Client: What surface does my minibinder cover on this histidine kinase from Geobacteraceae?

The target sequence, possibly a single domain, is: MGRTEGEHALKDPKNITRSRLLIAEDDPMLRQIMGIILRRDNYDIDFAENGQVAVEMWEKGGYDLILMDVQMPWLNGLNATAAIREKEHSHGGHTPIIAMTAHSLQEDRQRCLAAGMDACLSKPLDLKESRQVIQEMLYQAKVEEEIG

The 94-residue starting binder is: EESIIEILLELIEKLKNSEYDGFYEELGEIAKSGDKEAVKNFKKEMKKELDEREESDTGLIILLFLIQFLKGYLENGDEELEELFKEFLEEILQ

Predicted structure:
Amino acid sequence: MGRTEGEHALKDPKNITRSRLLIAEDDPMLRQIMGIILRRDNYDIDFAENGQVAVEMWEKGGYDLILMDVQMPWLNGLNATAAIREKEHSHGGHTPIIAMTAHSLQEDRQRCLAAGMDACLSKPLDLKESRQVIQEMLYQAKVEEEIG
Amino acid sequence: EESIIEILLELIEKLKNSEYDGFYEELGEIAKSGDKEAVKNFKKEMKKELDEREESDTGLIILLFLIQFLKGYLENGDEELEELFKEFLEEILQ
């Protein structure tokens, strides 16, 4: 009975978590910052310190959305996203992935979308913009699930 | 009890290093003055600086977080933003 309960109810101290986010970011201070920014939005947040860990954690399952830093050492966010999309092509599903990039959004946006990301946010994350984009992606994912 | 500006100034002293000293000094002066136009211009300048770096520059990203919070604090006075800003500053100072 590992069922998540989210039927319009507020987070219940008993066992309810509405959405699980995975945040892939290699800098420990930036992970801390993002936790502070996002924890007031009632998310269950886990962190991955690099792209490989992000893919491994995603594969074990249960994430509704990923915030993926594009510029990570080892396996960068573009390659991590491509790995996830390849596995989804084989096994089904589509986890929303939002790119986080430090560089010019126009130039990086096309590469992020071509790699299979669903949206892009500029680092540092703006509080209002990040809330809006995350909520929109989670909503769209639920609508697609219900249609199918 | 310390104000948000006093906490920010304390953090600036802790984060100073040779690479970012000038940027943190400017942030400190803007925080003391409360000059909304200065913080807006500084944010634009630092975004340009970040875009010109070949690699993701974590130090500049953290600086931009601080500028962004200060700008929001000076412009809006939003209670939620003030609480987040204080929490953010205290977490970094640890």

Consultant: It covers a hydrophobic helix face and neighboring loops, bordered by charged residues. Binder helices 4 and 5 lie across the target's M29, L30, I33, I36, I37 and P124, while helix 3 and the following loop meet target residues A102 to S104. All structures and outcomes here are computed predictions, untested by experiment.

Client: What does R53M do? The backbone of this binder loop residue hydrogen-bonds to target H103.

Consultant: The variant is predicted to bind far worse than the start, which remains the running best. It has no reliable placement on the target. Methionine could make the same backbone bond, so that contact doesn't explain the loss.

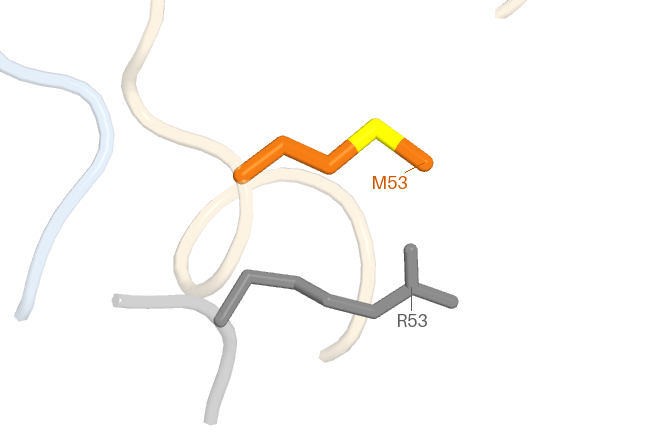
R53M is overlaid on the earlier pose, with the old side chain gray, the new one orange and no target residue near enough to appear in blue. In every panel, a dashed line is a polar contact in that particular model; some don't hold up in repeat predictions, and the text doesn't count them.

Client: And E91Y, in helix 5? The glutamate hydrogen-bonds to target Q32 and rests against I36.

Consultant: This one is predicted to bind better and becomes the running best. Y91 lies against target Q32, perhaps offering a broader packing surface. Elsewhere, binder D51, I61 and E80 gain contacts, while F65 loses target L30.

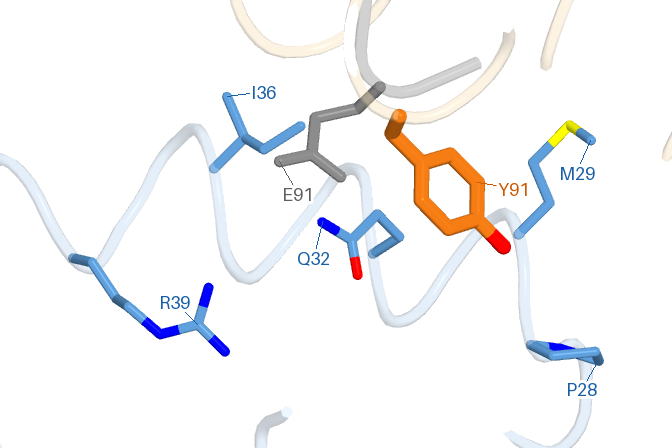
E91Y is shown with target M29, Q32 and I36.

Client: Binder F65, in helix 4, sits against target I33, I37 and P124. How does F65R fare?

Consultant: Predicted binding is far worse, so F65 stays. No dependable bound arrangement emerges, probably because burying a charge among these nonpolar side chains is costly.

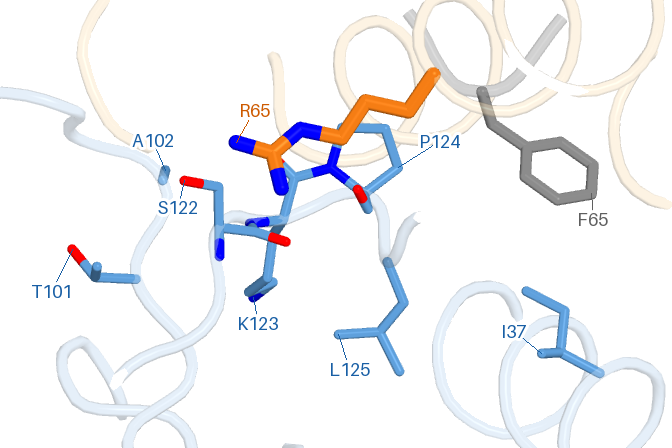
F65R is overlaid on the earlier pose beside target I37, P124 and L125.

Client: What about I61L? That helix 4 isoleucine touches target L30, A102, K123 and P124.

Consultant: It is predicted to bind worse, and I61 is retained. Leucine keeps those neighbors except A102, and binder S56 loses contact with target Q71. Isoleucine's branching near the backbone may fit this spot more closely.

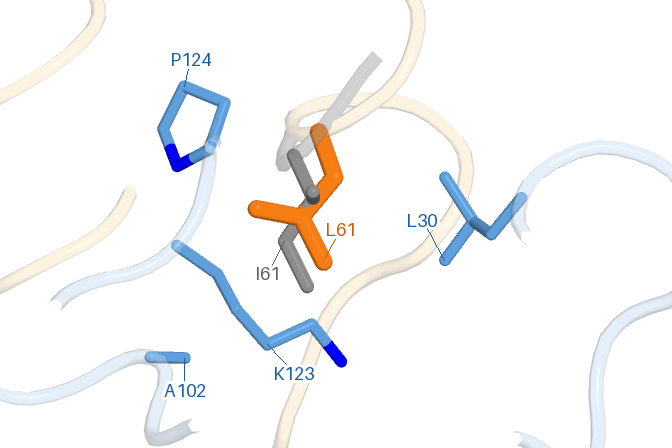
I61L appears among target L30, A102, K123 and P124.

Client: Binder loop residue E55 only grazes target H103. What happens with E55F?

Consultant: The variant is predicted to bind far worse and is dropped. Its position on the target is uncertain. Such a faint original contact explains little, though an exposed aromatic ring might disturb the loop.

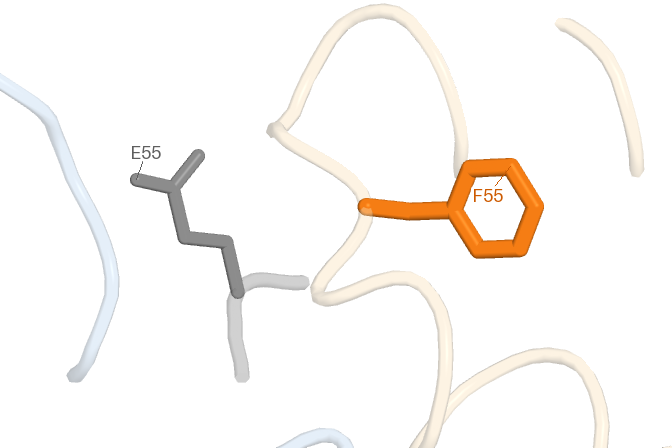
E55F is overlaid on the earlier pose, with no target residue close enough to draw.

Client: And Q68Y? This helix 4 glutamine hydrogen-bonds to the backbone of target L125 and leans on D126.

Consultant: Binding is predicted to be far worse, so Q68 remains. The variant finds no convincing pose. A bulky, rigid tyrosine probably cannot reproduce the amide's bond to the target backbone.

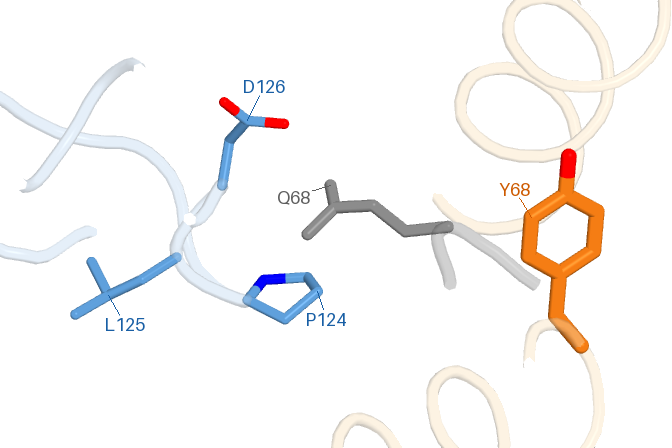
Q68Y is overlaid on the earlier pose near target P124, L125 and D126.

Client: In the same binder helix, F69 just brushes target I37. Does F69W change anything?

Consultant: Predicted binding is about the same, and the running best keeps F69. Tryptophan reaches target I33 and I37, and binder K47 gains hydrogen bonds to the target backbone, but binder L15 and I61 lose packing. These changes may cancel.

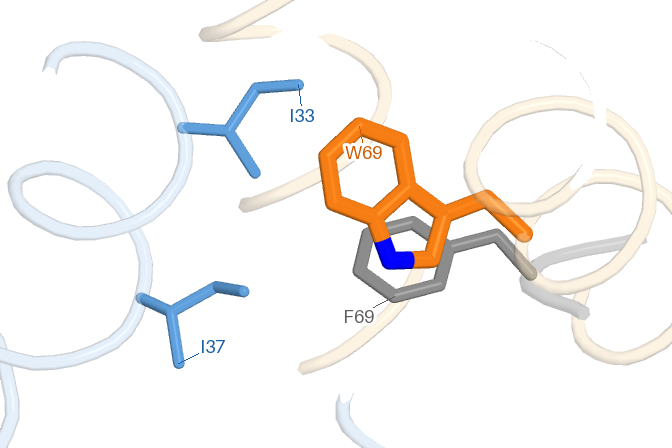
F69W is shown beside target I33 and I37.

Client: How do S56E, F65Y and F88L fare together? Binder loop residue S56 touches target Q71, F65 meets target I33, I37 and P124, and F88 in helix 5 covers target M29, I33 and I36.

Consultant: The combination is predicted to bind better, and all three carry forward. E56 forms a salt bridge with target K123, although it lies near the target's acidic E25, D26 and D69. Y65 keeps the ring's packing, extends it to target L30 and L125, and hydrogen-bonds to the L125 backbone. L88 retains only target I33. The new polar bonds plausibly help, but no single replacement can take the credit.

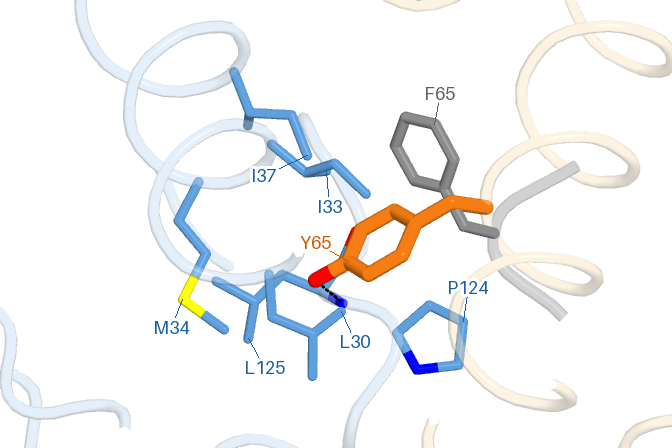
F65Y is shown with target L30, I33, I37, P124 and L125.

Client: What about E55D, F69E and E80R together? E55 skims target Q71, F69 now rests on target I37, and E80 in helix 5 pairs with target R131.

Consultant: That variant is predicted to bind far worse, and none of it is kept. It cannot be placed reliably. E69 would bring charge to a hydrophobic patch, and R80 could repel target R131, but their separate effects are unknown.

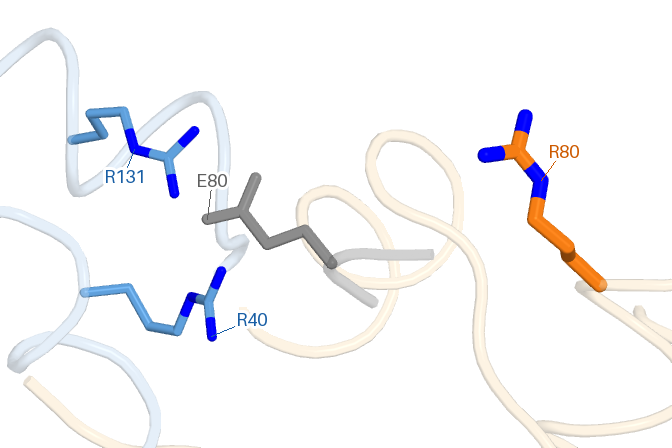
E80R is overlaid on the earlier pose with target R40 and R131.

Client: Binder L84, in helix 5, contacts target I36 and R40. What comes of L84I?

Consultant: With isoleucine, the design is predicted to bind better, making it the running best. I84 nestles against target I37, R40 and L127, and binder E87 gains a salt bridge to target R40. The altered branching seems to suit this edge of the hydrophobic patch.

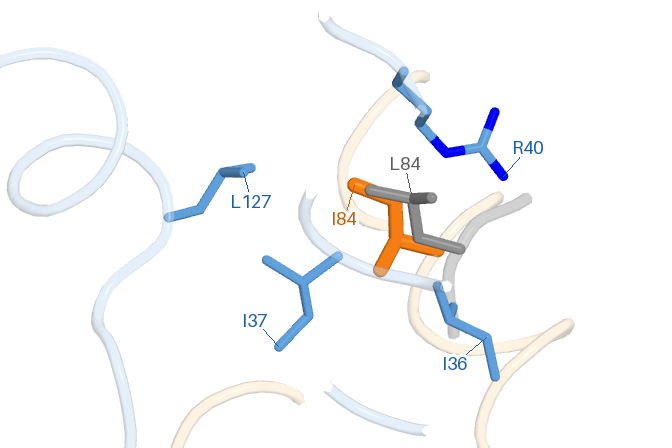
L84I appears among target I36, I37, R40 and L127.

Client: And D51N, in helix 3? The aspartate hydrogen-bonds to the backbone of target S104.

Consultant: Predicted binding is essentially unchanged, so D51 stays. Asparagine makes only glancing contact with target A102, H103 and S104, suggesting that the hydrogen bond contributes little overall.

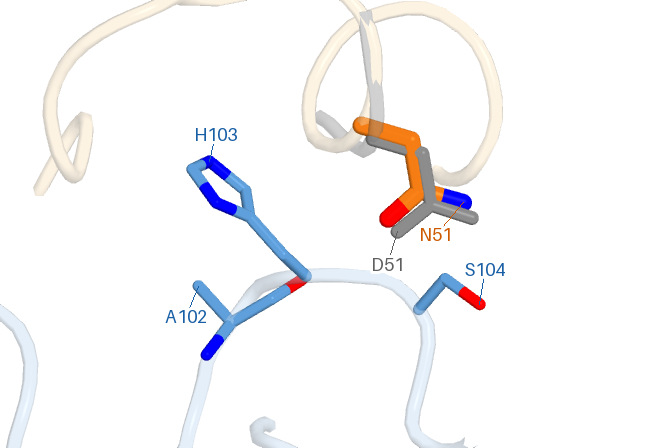
D51N is shown beside target A102, H103 and S104.

Client: Binder T58, in helix 4, lies against target D27 and L30. How does T58A compare?

Consultant: It is predicted to bind about equally well, and T58 is retained. Alanine touches the same residues, while binder Y65 picks up target L30. The threonine hydroxyl appears dispensable.

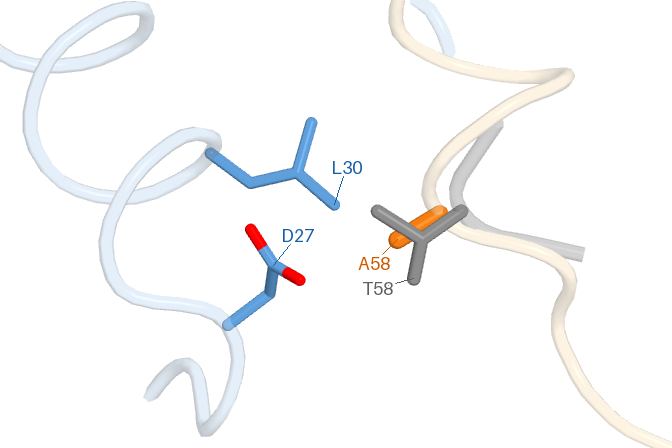
T58A is shown with target D27 and L30.

Client: What of I92L? This helix 5 isoleucine currently has no consistent contact with the target.

Consultant: The variant is predicted to bind better and takes over as the running best. L92 only grazes target M29, while binder Q68 gains packing against target D126. These contacts hardly explain the gain, though leucine's greater preference for helices might contribute.

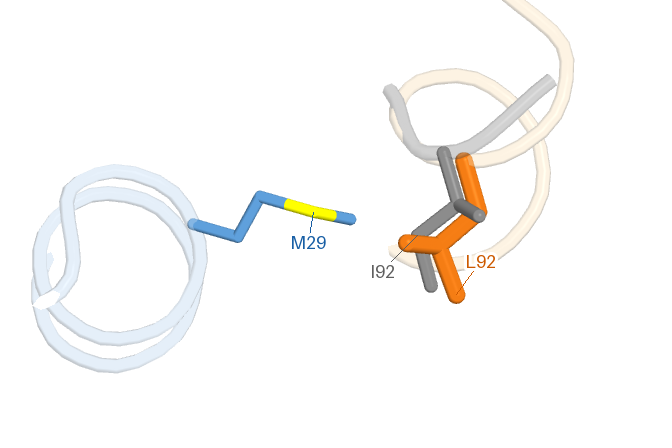
I92L appears beside target M29.

Client: Suppose E56I, Q68G and Y91R come together. E56 pairs with target K123, Q68 meets the target's L125 backbone and D126, and Y91 lies on target Q32 and I36.

Consultant: Far worse binding is predicted, so the running best stands. I56 touches target H103 but lacks the salt bridge, G68 makes no lasting contact, and R91 keeps only target I36. Binder L50 also loses target A102. Lost polar bonds and a helix loosened by glycine are plausible causes that this variant cannot separate.

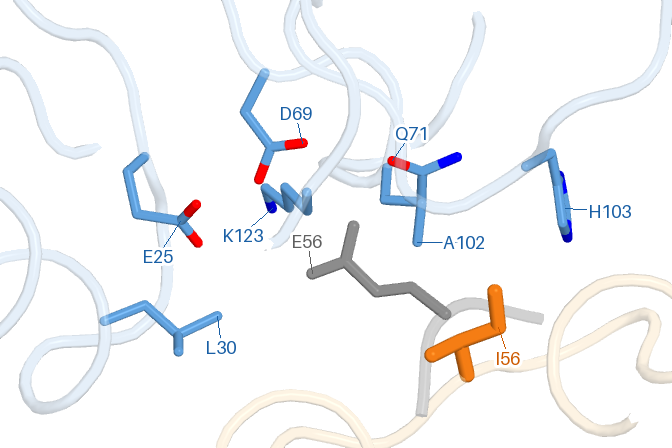
E56I is shown with target E25, D69, H103 and K123.

Client: And D51Q? Binder D51 now hydrogen-bonds to both the backbone and side chain of target S104.

Consultant: Predicted binding holds about level, and D51 remains. Glutamine lightly brushes target residues A102 to L105, and binder I61 gains contact with target P124. As with asparagine, the aspartate's bonds seem unnecessary.

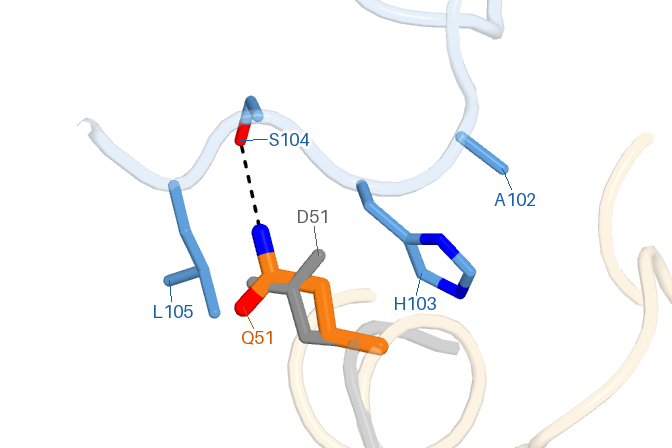
D51Q appears beside target A102, H103, S104 and L105.

Client: Which design is best overall?

Consultant: The one carrying S56E, F65Y, L84I, F88L, E91Y and I92L. It is predicted to bind far better than the start, with a confidently modelled interface.

Its sequence is: EESIIEILLELIEKLKNSEYDGFYEELGEIAKSGDKEAVKNFKKEMKKELDEREEEDTGLIILLYLIQFLKGYLENGDEELEEIFKELLEYLLQ

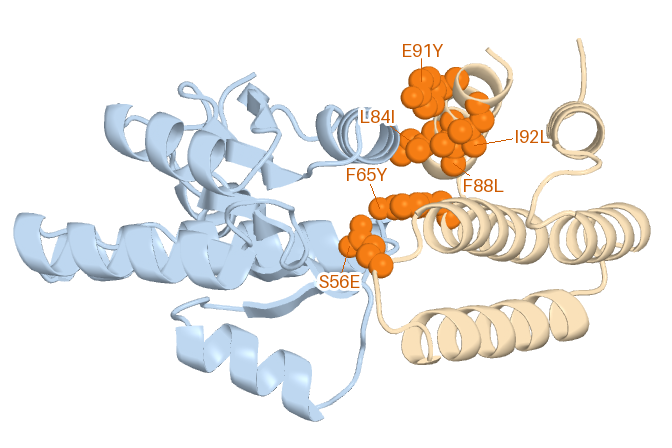
The whole final complex shows the target in pale blue, the binder in pale orange and side chains differing from the start as orange spheres.

Client: So what does this target want from a binder?

Consultant: The predictions favor closely fitted hydrophobic side chains over target L30, I33, I37 and P124. On the binder, that means isoleucine at 61 and 84 and aromatic rings at 65 and probably 69, with tyrosine at 91 and leucine at 92 further along. Shape matters, since even leucine and isoleucine are not interchangeable.

Around that core, the favored design hydrogen-bonds to the target's L125 backbone through Y65 and Q68. Its acidic E56, E80 and E87 face target K123, R131 and R39/R40, respectively, though no variant isolates those salt bridges. Binder position 51 tolerates amides, and 58 tolerates alanine. The predictions argue against charge in the hydrophobic center, tyrosine at binder position 68, and hydrophobic replacements for the binder loop's R53 and E55, however little those side chains seem to touch.